An antibody Fv against DNA polymerase III subunit chi

The surface this antibody covers on DNA polymerase III subunit chi spans several strands, with helices and loops on either side.

Here is the target: MAPVAQVTFYFNVKSREQALCQLVGKAMTQKLTINVLAESESAAYALDRLLWELPQTGFIPHCAADHPDAARTPVIVDYRVEKMPVRDALFNWTDGVPAGLDRYARVIEIVDQSDEARAAARTRWRAYQAHGITPDSIDLLELAARP

And here is the starting Fv: VH: EVQLVQSGAEVKKPGASVKVSCKASGYSGNILQIYWVRQAPGQGLEWIGEIHTFFGSANFNEKFKSRATLTVDTSTSTAYLELSSLRSEDTAVYYCARNAIAEYWGQGTLVTVSS VL: DIQMTQSPSSLSASVGDRVTITCKASQNIGYSSAWFQQKPGKAPKGLIYSFLASQSGVPSRFSGSGSGTDFTLTISSLQPEDFATYYCQQKYRGTYTFGQGTKVEIK

A model of the two together, with the target as the first chain:
């Protein structure tokens, strides 16, 4: 059987979108290949624009899973889970546990500070546990020196 | 600054319980994720367990699972480790640590178990 | 529990030396490793943290590498303040076990 996925929740972020760009950027500097799975075609389009526009000093090379350049592109953004190649990390931008979870070695979740996002994250955490996965987590809130 | 401040040293007899506190000061979030580690004199670091208040979960080193209880009072940002059925081998400095990008450790709490 | 086997248990080195400490996990933990420095009588201090996360204020001479089961801490040019005991740690799936430690001593 394939190894069970490692699921990590990066939580307490101020902006989910900024955290995505920062974490994807960090993964790229570590030479990792990345899938970002969107809930829908419209969500994938929004993520495509986000990754193009949001990084201040650079861009994140990315394409859809069926693009001719996919094999040499560090980041794939798509909504079609069946088209996703095996890569180092999957960023889950869907509302549930990704289909075909056993295909992925690493799954990354990002949770902003809103009550709505936190409640949805608790639901996904329990769903991963029901799939036999004990997630881990890290709090990304950097505390100010002047509390 | 963010600090993890632990309760003072404890002296206990075998068979007793100890409850060590770990208060996060300067912490602005409502989420507390804390793990506990001990270090016996002259020995390395030994993980005890972890509690995550946001997800309502706790995980333990199997060695301690039957004797350790982890709780958090979120209103005071204080985590607690309770270790029961103490033995002389439990003599150690007990640390709390925040599992976060800004990972801080408490100053340590010496627990001495002697007859 | 996941076991972390750290080597060497001790080493002697001079200021300016390149120092390498290794750690082997009993199972694949991906990138979920961390490295800590501890001086006598003090709490451990984090150096290299979990996957995709890092703490500011750690000198650039400290670097970590590896994935899967084999992990390495490198100190590129040892400084007088770096003589301490170093521990690897795994952070896989909400567990946090440590290696046995490596004492770095002045030669």
């Amino acid at each position: 059987m394939a190894p069970v996925a490692q699921v990590t929740f990066y939580f307490n972020v101020k902006s989910r979108e900024q955290a995505l760009c920062q974490l994807v950027g960090k993964a790229m500097t570590q030479k990792l290949t990345i899938n970002v799975l969107a809930e829908s075609e419209s969500a994938a389009y929004a993520l495509d624009r986000l990754l193009w526009e949001l990084p201040q000093t650079g861009f994140i090379p990315h394409c859809a899973a069926d693009h001719p350049d996919a094999a040499r592109t560090p980041v794939i953004v798509d909504y079609r889970v069946e088209k996703m190649p095996v890569r180092d990390a999957l960023f889950n931008w869907t509302d549930g546990v990704p289909a075909g979870l056993d295909r992925y070695a690493r799954v990354i979740e990002i949770v902003d500070q809103s009550d709505e996002a936190r409640a949805a994250a608790r639901t996904r955490w329990r769903a991963y546990q029901a799939h036999g996965i004990t997630p881990d987590s890290i709090d990304l809130l950097e505390l100010a020196a002047r509390p | 600054e963010v600090q993890l401040v632990q309760s003072g040293a404890e002296v206990k007899k075998p068979g007793a319980s100890v409850k060590v506190s770990c208060k996060a000061s300067g912490y602005s979030g409502n989420i507390l994720q804390i793990y506990w580690v001990r270090q016996a004199p002259g020995q390395g670091l030994e993980w005890i367990g972890e509690i995550h208040t946001f997800f309502g979960s706790a995980n333990f080193n199997e060695k301690f699972k039957s004797r350790a209880t982890l709780t958090v009072d979120t209103s005071t940002s204080t985590a607690y480790l309770e270790l029961s059925s103490l033995r002389s081998e439990d003599t150690a400095v007990y640390y709390c640590a925040r599992n976060a990008i800004a990972e801080y450790w408490g100053q340590g709490t010496l627990v001495t178990v002697s007859s | 529990d996941i076991q972390m086997t750290q080597s060497p248990s001790s080493l002697s080195a001079s200021v300016g030396d390149r120092v390498t400490i290794t750690c082997k996990a009993s199972q694949n933990i991906g990138y979920s490793s961390a490295w800590f420095q501890q001086k006598p009588g003090k709490a451990p201090k984090g150096l290299i943290y979990s996957f995709l996360a890092s703490q500011s204020g750690v000198p650039s001479r400290f670097s970590g590498s590896g994935s899967g089961t084999d992990f390495t801490l490198t100190i590129s040019s040892l400084q007088p303040e770096d003589f301490a005991t170093y521990y690897c740690q795994q952070k896989y799936r909400g567990t946090y076990t440590f290696g046995q430690g490596t004492k770095v001593e002045i030669k």

Binder residues carry HC or LC, for heavy or light chain, and unprefixed residues belong to the target. Numbering runs sequentially along each chain. Our structures are computed rather than measured, so take every effect on binding as a prediction too.

Round 1. We begin with HC N99D in CDR-H3, where the asparagine hydrogen-bonds to the backbone of S137. Predicted affinity is lower, and the starting design remains the incumbent, our best so far. Aspartate only grazes S137 through D139, probably because it cannot donate that hydrogen bond.

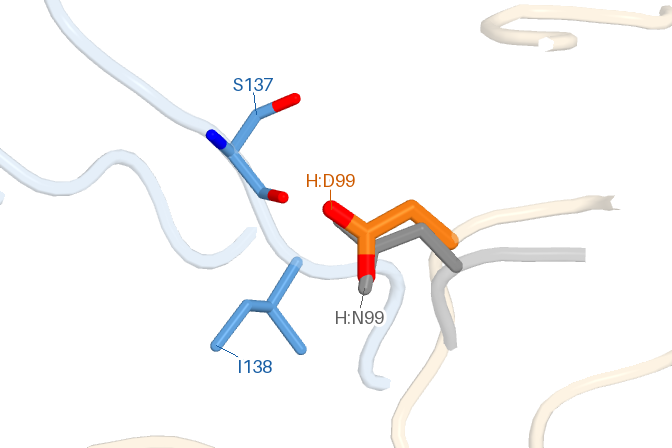
HC N99D beside S137 and I138, with the old side chain gray, the new one orange and target residues blue. Here and below, any dashes link polar atoms that lie close in one sampled model; the text counts only contacts that most of the models share.

Round 2. HC I31T changes a CDR-H1 isoleucine that rests against F11. This is a predicted gain, and we carry it forward. Threonine lightly touches F11, N12 and R118; a smaller, polar residue may suit this partly polar patch.

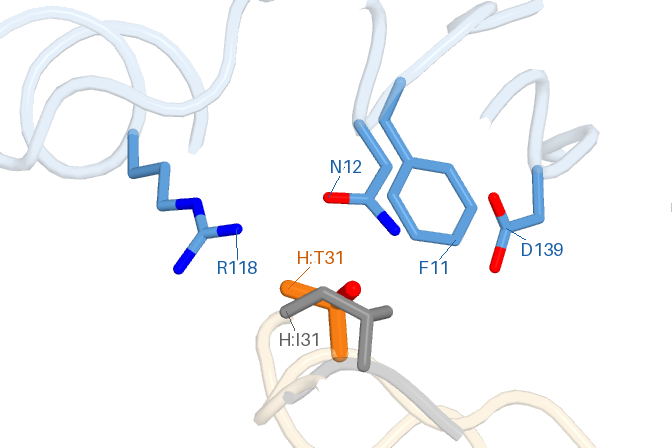
HC I31T with F11, N12, R118 and D139.

Round 3. In the same loop, HC Q33E replaces a glutamine that hydrogen-bonds to both the backbone and side chain of S137. The design is more likely to bind, by the model, and becomes the incumbent. Glutamate keeps the side-chain bond and adds packing against F11, which may outweigh the lost backbone bond.

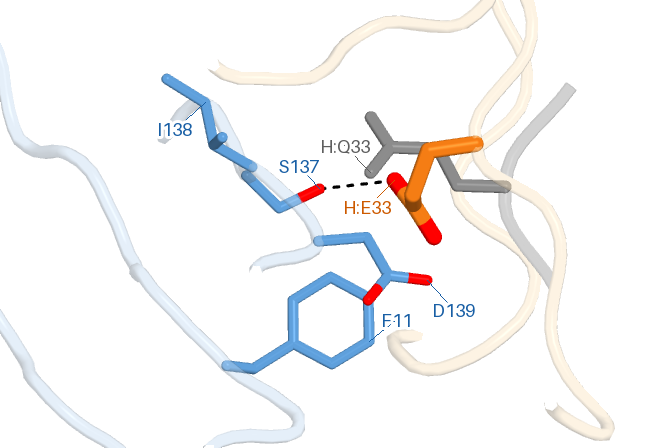
HC Q33E with F11, S137, I138 and D139.

Round 4. Three substitutions arrive together: HC G29S in CDR-H1, HC G56D in CDR-H2 and LC A53G in CDR-L2. HC G29 brushes L141, while the other two lack steady contacts. Predicted affinity is higher, and all three stay. HC S29 skims N12, D139, L141 and L143, the HC D56 backbone hydrogen-bonds to R126, and LC G53 grazes Q30. HC N99 also gains a backbone-to-backbone bond with D139. We cannot credit any one substitution.

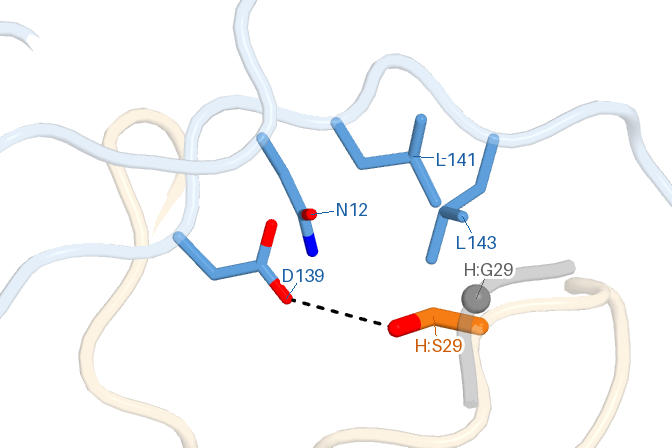
HC G29S with N12, D139, L141 and L143.

Round 5. HC H52I replaces a CDR-H2 histidine that lies against W125 and D136 and hydrogen-bonds to S137. The predicted loss is large, so the incumbent stands. The model cannot place this binder with confidence, leaving us only to suspect that the polar ring is missed.

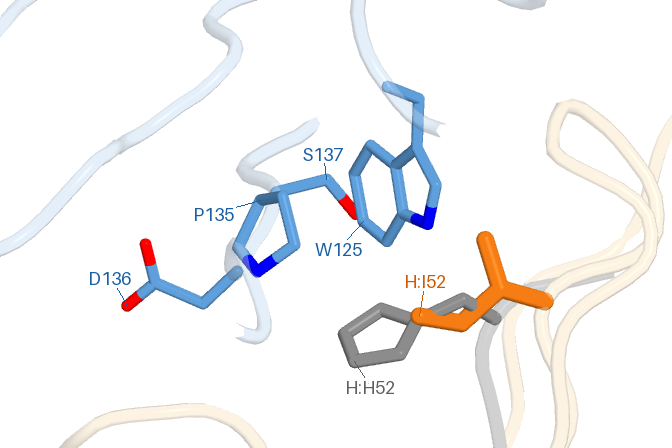
HC H52I with W125, P135, D136 and S137.

Round 6. HC S29I alters the serine that skims N12, D139, L141 and L143. By the model, this variant is less likely to bind, and serine stays. Isoleucine makes no lasting target contact; perhaps its branched bulk fits this loop poorly.

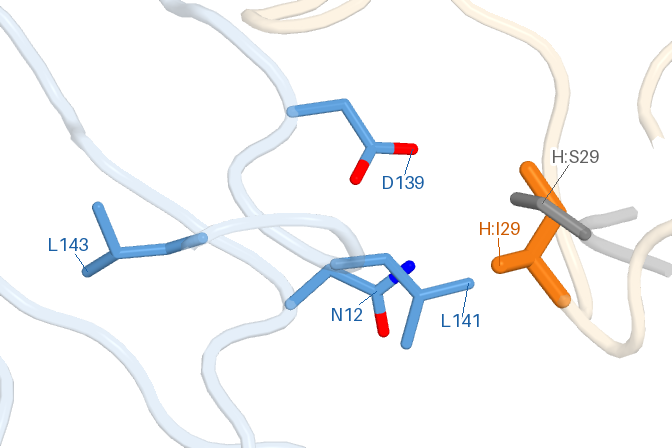
HC S29I with N12, D139, L141 and L143.

Round 7. Over in CDR-L3, LC K91L replaces the lysine that forms a salt bridge with D136. Predicted affinity is much lower, so we keep lysine. Leucine merely brushes Q6, and the backbone bond between HC N99 and D139 disappears. The likely cost is leaving D136 without its positive partner.

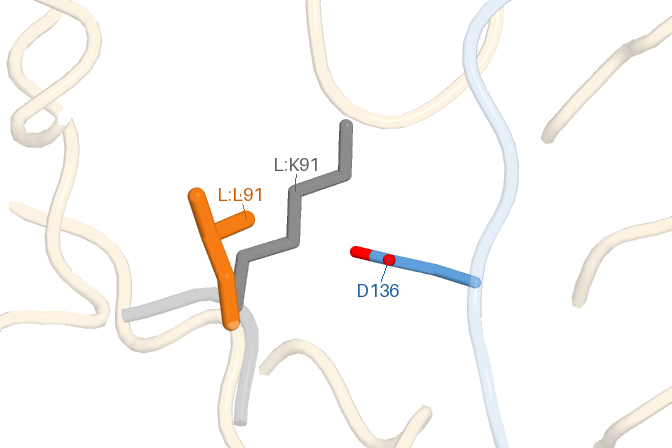
LC K91L with D136.

Round 8. LC F51T changes a CDR-L2 phenylalanine nestled among A27, L32, F91, R106 and I108. Predicted affinity is about the same, and the incumbent holds. Threonine packs against I138 instead, while its neighbors gain backbone hydrogen bonds to R106 and Y10, possibly making up for the ring.

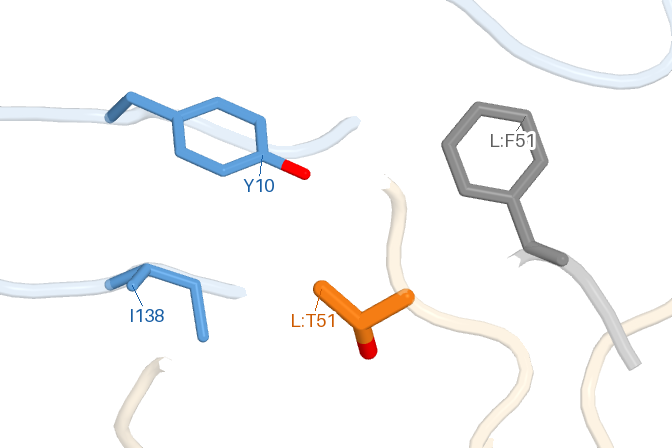
LC F51T with Y10 and I138, the old binder laid onto the new pose.

Round 9. HC E50R reverses the charge of a CDR-H2 glutamate sitting close to the likewise negative D136. We get a large predicted loss, and glutamate stays. Arginine barely reaches P135, and HC H52 loses its packing against W125 and D136. The longer side chain may disturb that histidine, without earning a salt bridge in return.

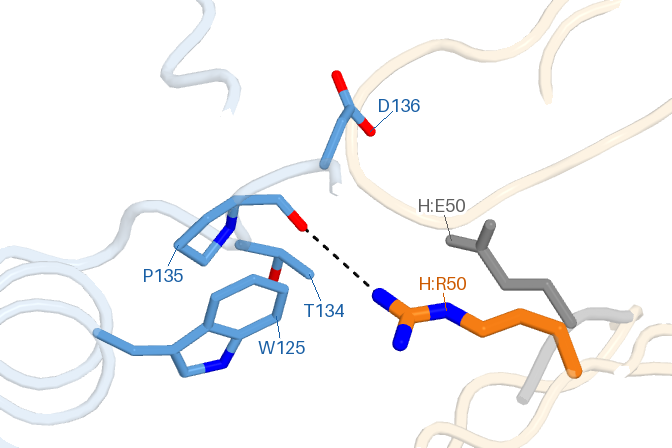
HC E50R with W125, T134, P135 and D136.

Round 10. LC G94H adds a side chain where a CDR-L3 glycine grazes T134. Predicted affinity is lower, so we retain glycine. Histidine does pack against T134, but neighboring LC R93 loses hydrogen bonds to Q6 and G132, suggesting that the loop benefits from glycine's small size or flexibility.

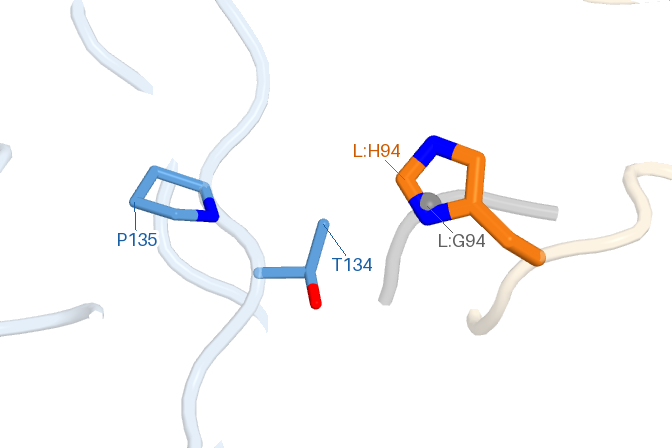
LC G94H with T134 and P135.

Round 11. LC F51S returns to the phenylalanine among A27, L32, F91, R106 and I108. The model finds binding about as likely as before, and the incumbent stays. Serine just brushes L32 and R106, the pose shifts, and HC Y27 and HC S28 pick up E142. Again, contacts elsewhere may compensate.

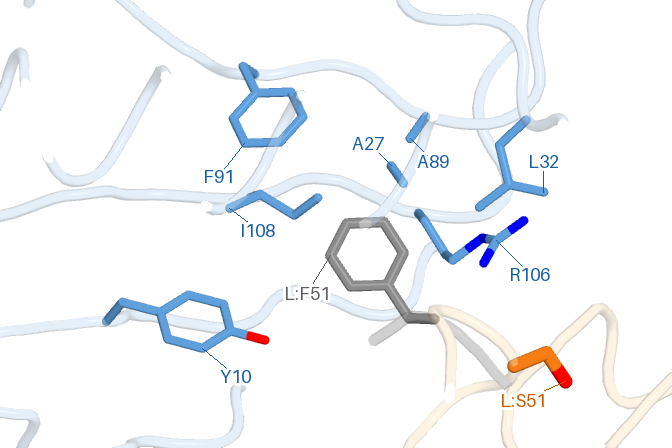
LC F51S with A27, L32, F91, R106 and I108 among the surrounding residues.

Round 12. HC D56E lengthens the aspartate whose backbone bonds to R126. There is no clear predicted gain or loss, so aspartate remains. Glutamate has no steady target contact, which suggests that this bond contributes little.

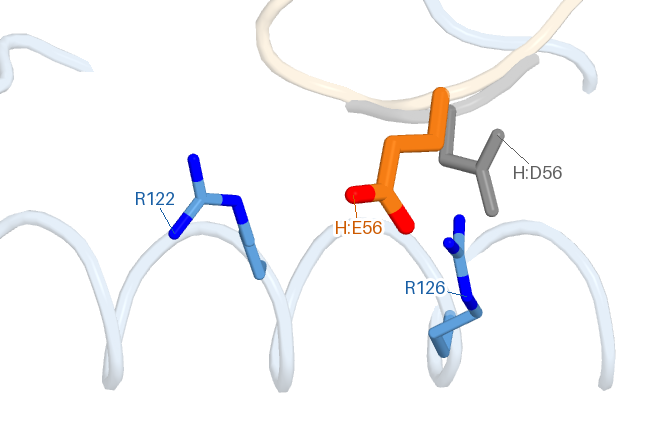
HC D56E with R122 and R126.

Round 13. Now we combine HC E33D, HC H52L and LC R93Q. The glutamate touches F11, the histidine touches W125 and D136, and both hydrogen-bond to S137; the CDR-L3 arginine rests on V4 and bonds to Q6 and G132. The result is a predicted loss, and none is kept. HC D33 holds S137 but loses F11, while HC L52 retains only W125. LC Q93 keeps V4 and bonds to A5, Q6 and T134. This round alone cannot apportion the loss.

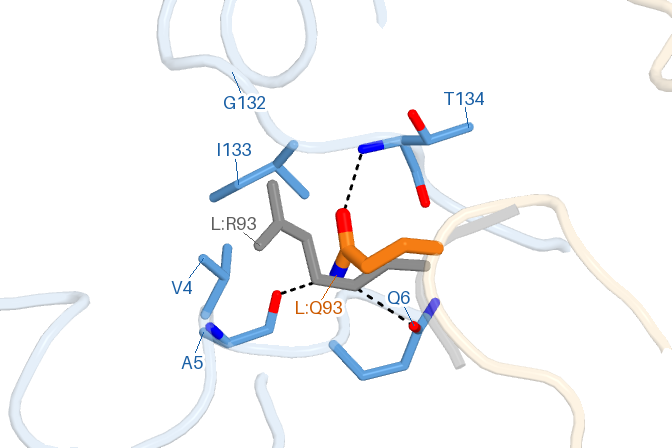
LC R93Q with V4, A5, Q6 and G132 through T134.

Round 14. HC H52L now comes alone, replacing the histidine that contacts W125, D136 and S137. The design is far less likely to bind, by the model, and histidine stays. Leucine keeps only W125, and HC E33 also loses its bond to S137. Hydrogen bonding to S137 seems important: HC D33 preserves some in round 13, which may explain the milder loss there.

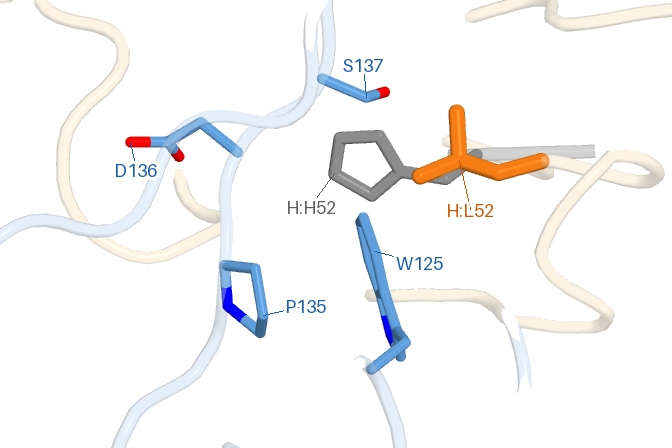
HC H52L with W125, P135, D136 and S137.

Round 15. HC S57T adds a methyl group to a CDR-H2 serine lying against W125. Predicted affinity is essentially unchanged, and we keep serine. Threonine preserves the packing and adds a hydrogen bond to W125; the contacts do not explain why that brings no gain.

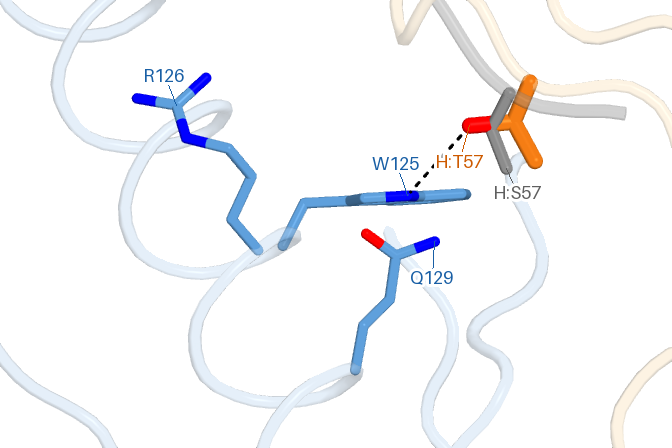
HC S57T with W125, R126 and Q129.

Our best design is therefore the one from round 4, carrying HC G29S, HC I31T, HC Q33E, HC G56D and LC A53G. Its predicted affinity is much higher than at the start, and its interface is modelled with confidence.

Here is its sequence: VH: EVQLVQSGAEVKKPGASVKVSCKASGYSSNTLEIYWVRQAPGQGLEWIGEIHTFFDSANFNEKFKSRATLTVDTSTSTAYLELSSLRSEDTAVYYCARNAIAEYWGQGTLVTVSS VL: DIQMTQSPSSLSASVGDRVTITCKASQNIGYSSAWFQQKPGKAPKGLIYSFLGSQSGVPSRFSGSGSGTDFTLTISSLQPEDFATYYCQQKYRGTYTFGQGTKVEIK

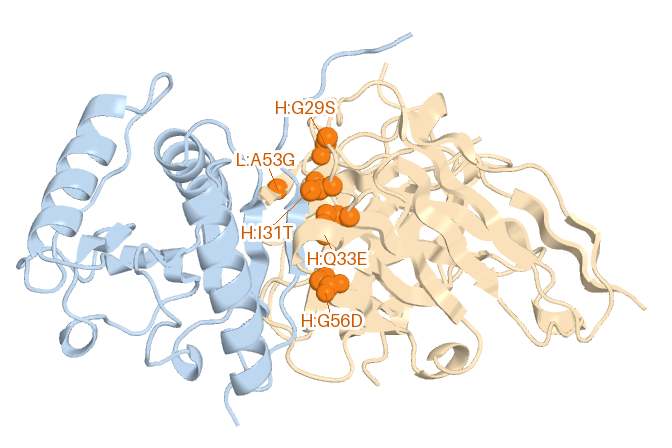
The whole final complex, target pale blue and binder pale orange, with side chains that differ from the start as orange spheres.

So what does this target want? The predictions favor polar partners along the strand from D136 to D139: a positive lysine at LC 91 for D136, histidine at HC 52 and glutamate at HC 33 for S137, and neutral asparagine at HC 99, whose backbone pairs with D139. Near F11 and N12, they prefer threonine at HC 31 and serine at HC 29 to isoleucine.

The aromatic HC F54 and HC F55 cover the helix around R122, though no round tests them. LC 51 tolerates small polar residues, and HC 56 and HC 57 accept conservative substitutions. By these predictions, we should avoid aliphatic residues at HC 52 and LC 91, aspartate at HC 99, histidine at LC 94, and arginine at HC 50, however inviting the nearby negative charge looks.